Engineer: A tryptophan sits just before the C-terminus of our target, a C-methyltransferase domain-containing protein from the Terrabacteria group, and a 93-residue helical minibinder lies against it.

The target sequence: MDKKTLRDNEDFINYLERINFQKHLNKLAKKLKDKTIIIYGAGAFFNALNEKYDLSVLNIIAIADRKFINHEQGLEFAGYKACAPDEITSLKPDYVLVSMLYFVSVIEDLEETCLRSSKIKIKPLINKPFVEVWKEIWS

The starting binder: MVSLEEVREEIREAYRLLMEFVESSGGSGISVVLAEFFKVIGEFANFLNVYRAYELSSGDESEELRREVEKRAKRFRERLEEFKRLVEEELGQ

In silico complex, binder last:
């Protein structure tokens, strides 16, 4: 488990470098200029991403995660306001960006639950470039 | 649980079917079949993401992600069958 935890952090960082996440982050910062953002996902993948990349280029107003349900007032995570999923709509972000590898499943869940009737746009934080998908098919 | 290699072989089959279609269709239906093929690629990408997350998971999260892997494999196979039916329809009709 200790060795697996260390490997997992290195694997996340290696993955993000392989998909050129820095280039994607730069494009995202331009596209979402002046938009407020909540990051959904405060797990190991977010921690690795936040450690390696400068997310201050995005206007992040909170980090949301199910682990923050029933949190104390004023709780922070990684220097950001922590919020529970059911608090997202009250913060009125323009976007929710999902910081998980399995973001399609997470987006579907959010659209069916706490963001069902909202006008908040939900997008993945990460990219999955076609070249990497094609390489996996023929591996 | 379904393996990554099983799903890889299934999408490789889809690619072979696409190539056979392109070679034999005479141009008819290529845009429709190609669009459906890209949907199969999209479902494979979704499956791959969940599979990789499962590989990195531990503890209680592993069971939840295992169920998500099976769900994505099912969605991929449904899309794959739609693609196969479309290829047959465009060639044999």
């Amino acid at each position: 488990m200790d060795k697996k935890t260390l490997r997992d952090n290195e694997d996340f960082i290696n993955y993000l470098e392989r998909i050129n996440f820095q280039k994607h982050l730069n494009k995202l910062a331009k596209k979402l200029k002046d938009k407020t953002i909540i990051i959904y996902g405060a797990g190991a993948f977010f921690n690795a991403l936040n450690e390696k990349y400068d997310l201050s280029v995005l206007n992040i107003i909170a980090i949301a995660d199910r682990k923050f349900i029933n949190h104390e007032q004023g709780l922070e995570f990684a220097g950001y306001k922590a919020c529970a999923p059911d608090e997202i709509t009250s913060l009125k972000p323009d976007y929710v960006l999902v910081s998980m590898l399995y973001f399609v499943s997470v987006i579907e869940d959010l659209e069916e639950t706490c963001l069902r009737s909202s006008k908040i746009k939900i997008k993945p934080l990460i990219n999955k470039p076609f070249v990497e998908v094609w390489k996996e098919i023929w591996s | 649980m379904v393996s990554l290699e099983e799903v890889r072989e299934e999408i490789r089959e889809a690619y072979r079917l696409l190539m056979e279609f392109v070679e034999s269709s005479g141009g008819s239906g290529i845009s429709v079949v190609l669009a459906e093929f890209f949907k199969v690629i999209g479902e494979f990408a979704n499956f791959l993401n969940v599979y990789r997350a499962y590989e990195l998971s531990s503890g209680d999260e592993s069971e939840e992600l295992r169920r998500e892997v099976e769900k994505r494999a099912k969605r991929f196979r449904e899309r794959l069958e739609e693609f196969k039916r479309l290829v047959e329809e465009e060639l044999g009709q």

Analyst: That is the target's Trp138. Binder helix 1 meets it, helix 2 runs from target Phe130 to Tyr102, and helix 3 faces target Ser105 and Glu108. All structures and outcomes here are computed predictions, plausible but unverified by measurement.

Engineer: If built, would a binder with glutamate in place of Arg52 beat the starting design?

Analyst: Most likely, yes, and it becomes the parent. This helix 2 position trades a salt bridge with target Glu136 for one with target Lys128, and hydrogen-bonds to and rests against the target's Tyr15. Those gains apparently outweigh having Glu136's like charge nearby.

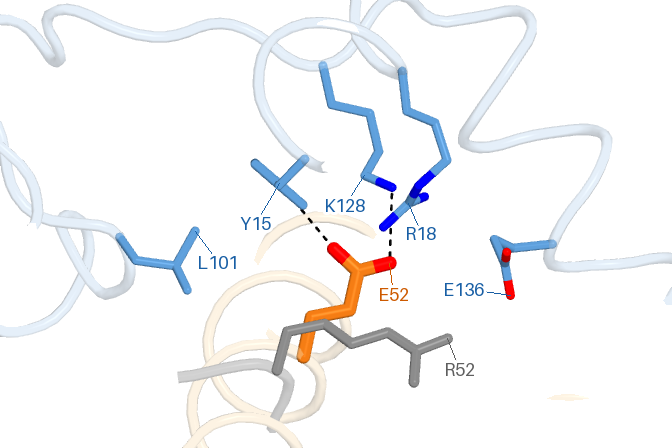
Glutamate (orange) in place of binder Arg52 (gray), with target Tyr15, Lys128 and Glu136 in blue. The close-ups each come from a single predicted structure, whose polar contacts are dashed; the text goes by what most predictions agree on, which may be fewer bonds.

Engineer: Would you expect aspartate in place of Glu52 to destabilise the complex?

Analyst: No, it is likely stabilised, making this the parent. Aspartate keeps the contacts with target Tyr15 and Lys128, and its shorter reach probably eases repulsion from target Glu136. Binder Leu48 shifts from target Lys128 to Val133, and binder Asn49 gains a hydrogen bond to the target's Phe103 backbone.

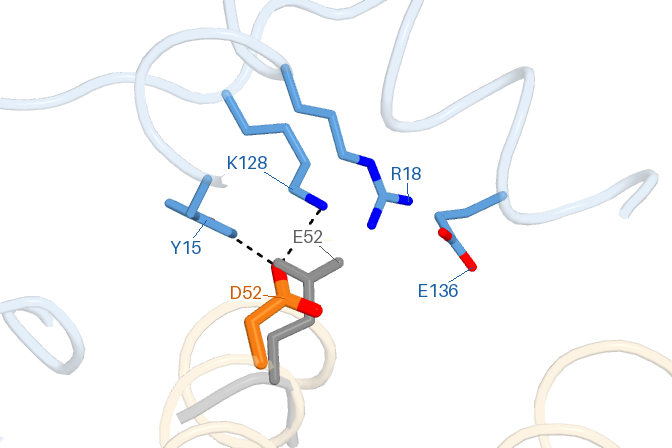
Aspartate in place of binder Glu52, with target Tyr15, Lys128 and Glu136.

Engineer: Does tryptophan in place of Leu65 reduce the binder's affinity?

Analyst: Yes, predicted affinity drops sharply. Either side chain reaches target Tyr102 from helix 3, but the bulky indole may disturb helix 2, which loses Asn49's new hydrogen bond and contacts with target Leu101 and Tyr15.

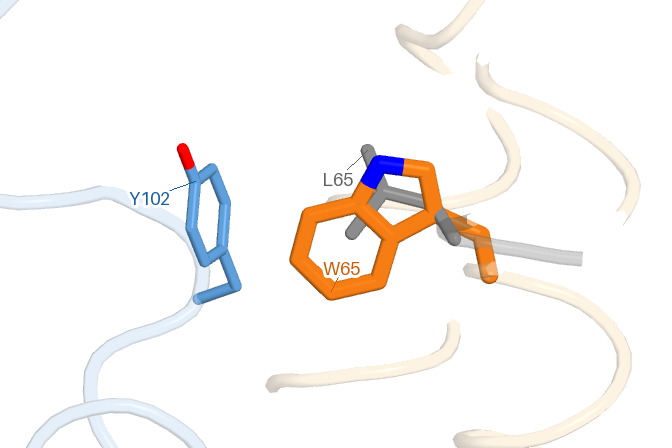
Tryptophan in place of binder Leu65, with target Tyr102.

Engineer: For binding, is valine in place of Leu48 an upgrade or a downgrade?

Analyst: A large predicted downgrade. Valine still touches target Glu136 but misses Val133, and its neighbour Asn49 loses hydrogen bonds to the target backbone at Leu101 and Phe103. The shorter branched chain may seat helix 2 poorly.

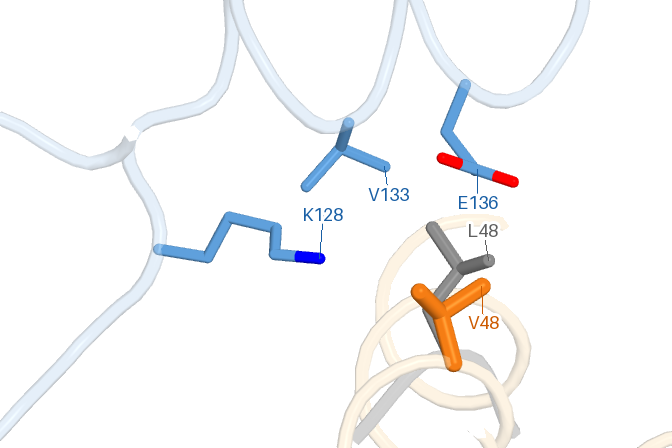
Valine in place of binder Leu48, with target Val133 and Glu136.

Engineer: How does glycine in place of Ala45 affect recognition of the target?

Analyst: Recognition is predicted to suffer. Alanine's methyl group sits against target Val133, whereas glycine makes no lasting contact and may also loosen helix 2.

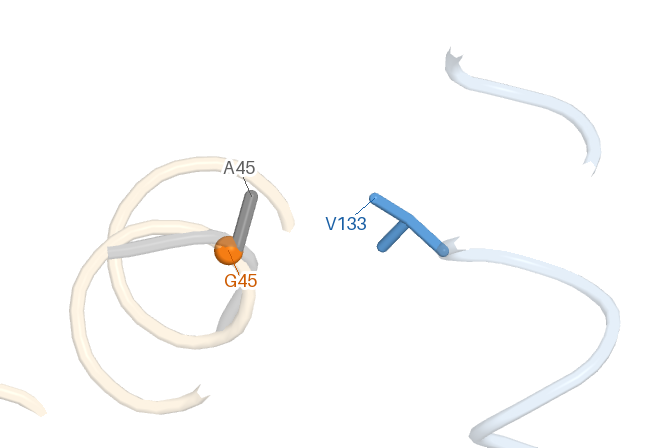
Glycine in place of binder Ala45, with target Val133.

Engineer: Would a variant with lysine in place of Arg75 outbind the parent?

Analyst: Probably not; they are predicted to be even. The salt bridge from this helix 3 position to target Glu108 fades to a glancing contact, which suggests it contributes little.

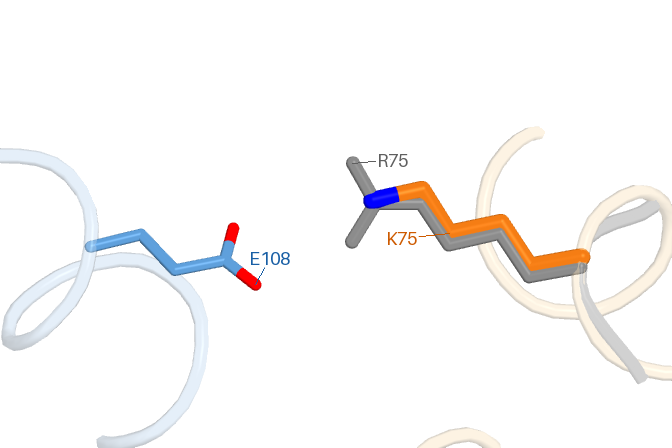
Lysine in place of binder Arg75, with target Glu108.

Engineer: Would methionine in place of Leu48 destabilise the complex?

Analyst: Yes, that is the prediction. Like valine, methionine keeps target Glu136 and loses Val133, though at a smaller cost. Leucine's shape, beyond its length, seems to suit this spot.

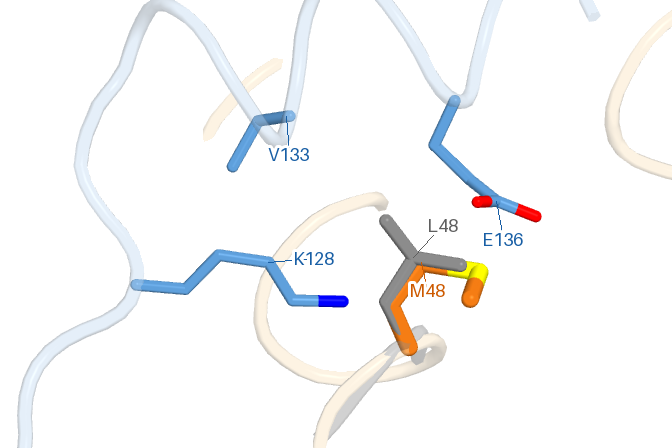
Methionine in place of binder Leu48, with target Val133 and Glu136.

Engineer: Does methionine in place of Ile41 reduce affinity?

Analyst: No, modelled affinity seems steady, so the parent stays. From helix 2, methionine still meets target Phe130 and also reaches Ile137, while binder Phe44 loses touch with target Glu136. The changes may cancel.

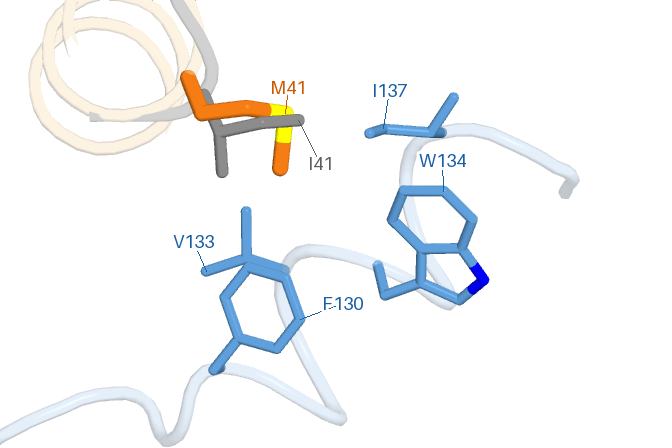
Methionine in place of binder Ile41, with target Phe130 and Ile137.

Engineer: Is phenylalanine in place of Ala45 an upgrade or a downgrade?

Analyst: A predicted downgrade. The ring retains target Val133 and adds Phe103, but binder Lys71 loses its salt bridge to target Glu108. Hydrogen bonds also appear elsewhere, so the contacts give no clear explanation; crowding is possible.

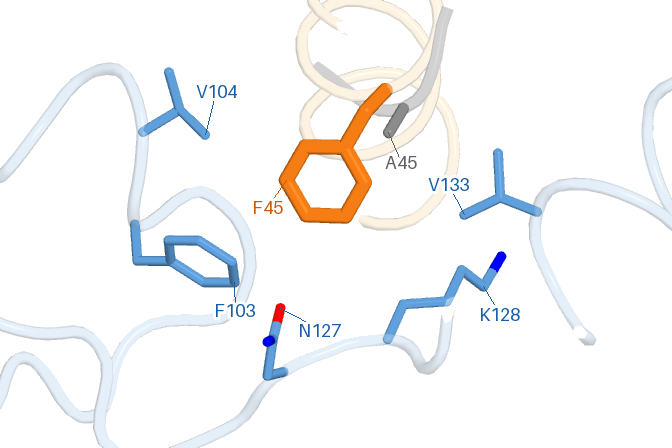
Phenylalanine in place of binder Ala45, with target Phe103 and Val133.

Engineer: What does aspartate in place of the binder's Tyr15 do to recognition?

Analyst: Predicted recognition suffers badly. This helix 1 tyrosine lies against target Trp134 and Trp138, while aspartate reaches only Trp138. A small charged group is presumably a poor partner for those aromatic rings.

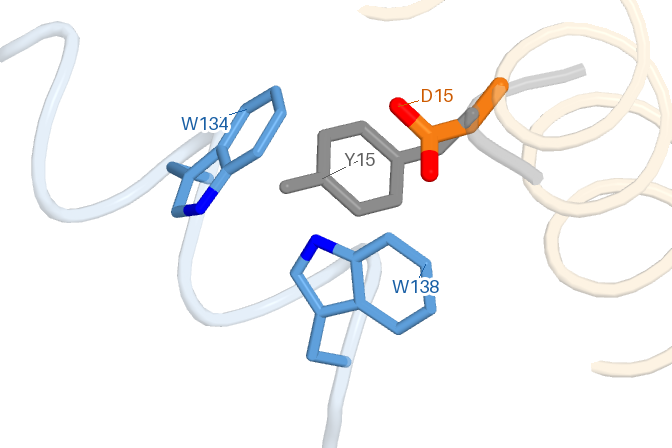
Aspartate in place of binder Tyr15, with target Trp134 and Trp138.

Engineer: Would arginine in place of that same Tyr15 beat the parent?

Analyst: Probably not; it is expected to fall far short. Arginine touches target Ile137 and Trp138 and hydrogen-bonds to the Ile137 backbone, while binder Arg12 loses its hold on that residue. Both replacements give up target Trp134, suggesting that contact matters.

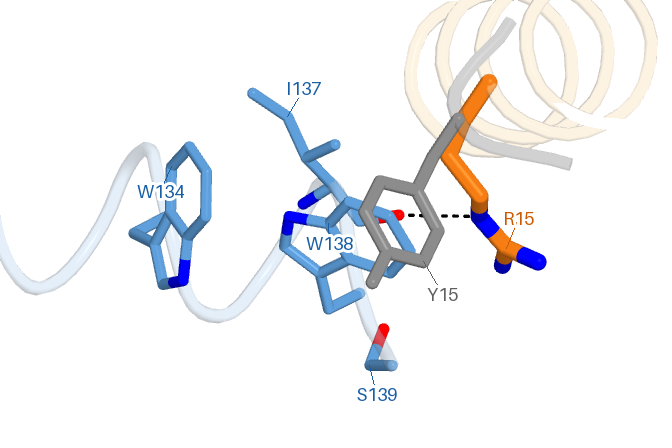
Arginine in place of binder Tyr15, with target Trp134, Ile137 and Trp138.

Engineer: Would you expect arginine in place of Ile11 to destabilise the complex?

Analyst: Yes, severely, by prediction. This helix 1 isoleucine nestles against target Ile137, where a long charged chain plausibly fits badly. The variant cannot be placed reliably on the target, so its contacts are unknown.

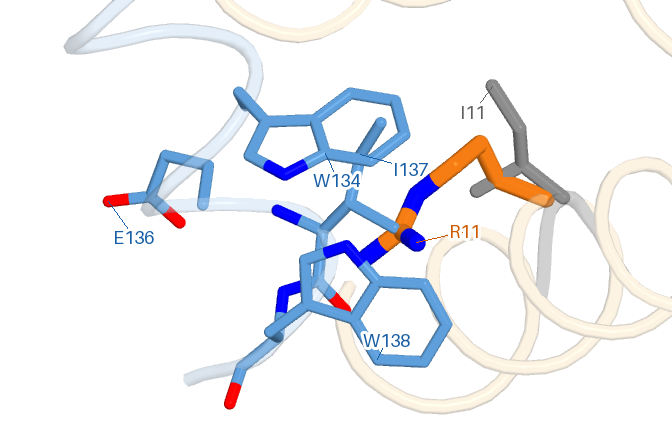
Arginine in place of binder Ile11, overlaid on the parent's pose, with target Trp134, Ile137 and Trp138.

Engineer: Does aspartate in place of Glu68 lower affinity?

Analyst: No, computed affinity holds about level. Either acid hydrogen-bonds from helix 3 to target Ser105, which may explain the tie.

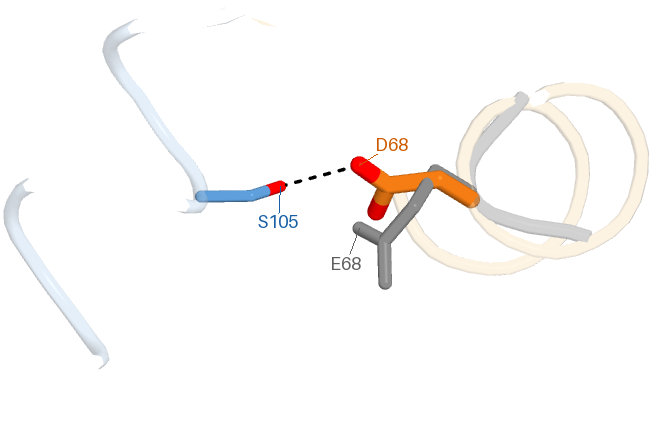
Aspartate in place of binder Glu68, with target Ser105.

Engineer: Is arginine in place of Glu68 an upgrade or a downgrade?

Analyst: A predicted upgrade, and the new parent. Arginine gives up the hydrogen bond but lies along target Ser105 and Glu108, forming salt bridges with Glu108 and Glu112. Positive charge appears to suit this acidic helix.

The pose also shifts. Binder Phe37 gains target Trp134 and binder Val50 gains target Val104, while binder Leu48 leaves target Val133 and binder Asp52 loses its hydrogen bond to target Tyr15.

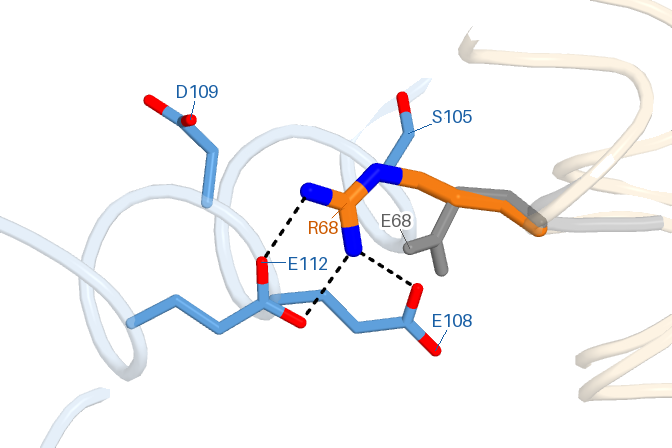
Arginine in place of binder Glu68, with the old binder overlaid on the new pose beside target Ser105, Glu108 and Glu112.

Engineer: How does histidine in place of Phe21 affect recognition?

Analyst: Predicted recognition is essentially the same. Neither side chain at this helix 1 position stays in contact with the target.

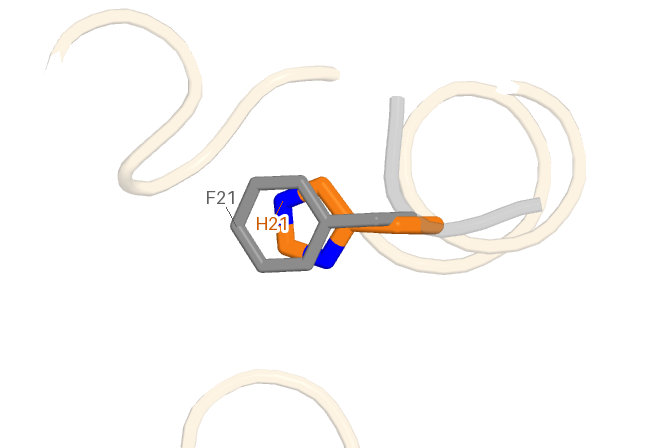
Histidine in place of binder Phe21, with no target residue near enough to draw.

Engineer: Would a variant with serine in place of Asp52 beat the parent?

Analyst: Probably not; expected binding is even. In the shifted pose, aspartate forms salt bridges with target Lys3 and Lys4 and touches Tyr102. Serine keeps only Tyr102, while binder Asn49 gains contact with target Phe103. Those bridges appear dispensable.

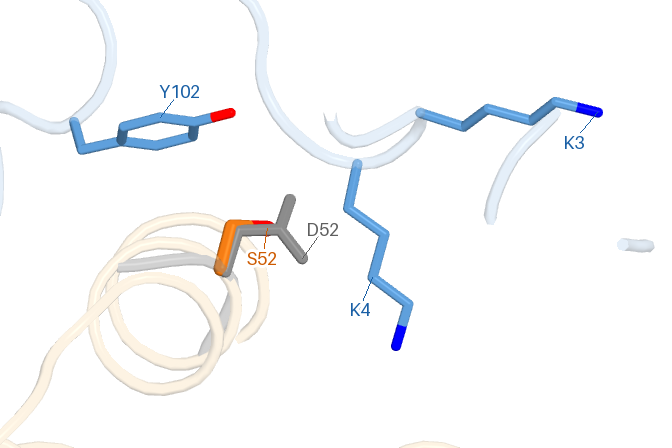
Serine in place of binder Asp52, with target Lys3, Lys4 and Tyr102.

Engineer: Would alanine in place of Ser57 destabilise the complex?

Analyst: No, modelled stability stays about the same. This binder loop position has no persistent target contact with either residue.

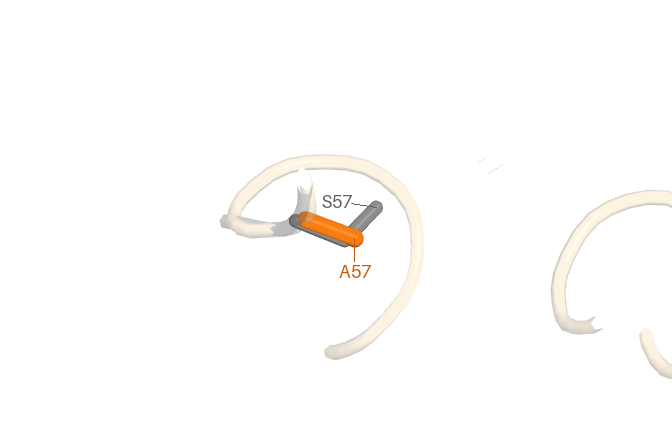
Alanine in place of binder Ser57, with no target residue near enough to draw.

Engineer: Which design comes out best overall?

Analyst: The one with aspartate in place of Arg52 and arginine in place of Glu68. It is predicted to bind far better than the start, with a confidently modelled interface.

Its sequence: MVSLEEVREEIREAYRLLMEFVESSGGSGISVVLAEFFKVIGEFANFLNVYDAYELSSGDESEELRRRVEKRAKRFRERLEEFKRLVEEELGQ

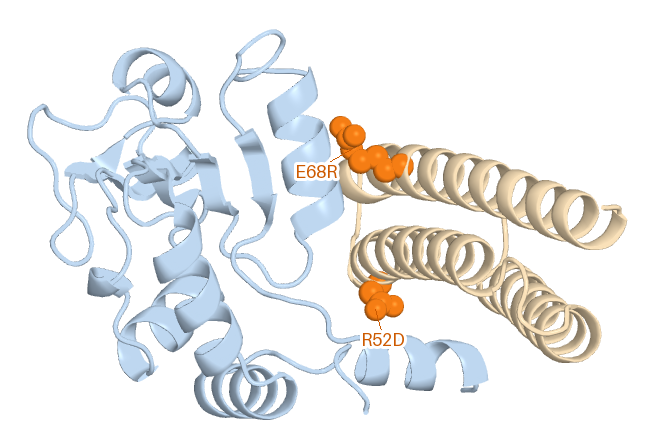
The final complex, with the target pale blue, the binder pale orange and binder Asp52 and Arg68 as orange spheres.

Engineer: What does this target want from a binder?

Analyst: The predictions favor hydrophobic cover for its C-terminal helix: binder Ile11 against target Ile137, and binder Tyr15 across target Trp134 and Trp138. On binder helix 2, they favor isoleucine or methionine at 41, alanine at 45 and leucine at 48, with Asn49 hydrogen-bonding to the target backbone. Binder position 52, near target lysines, suits a short polar residue: aspartate or, in the final pose, serine. Position 68 suits arginine facing target Glu108 and Glu112.

In the binder, they disfavor arginine at 11, charged replacements at 15, glycine or phenylalanine at 45, valine or methionine at 48, and tryptophan's bulk at 65.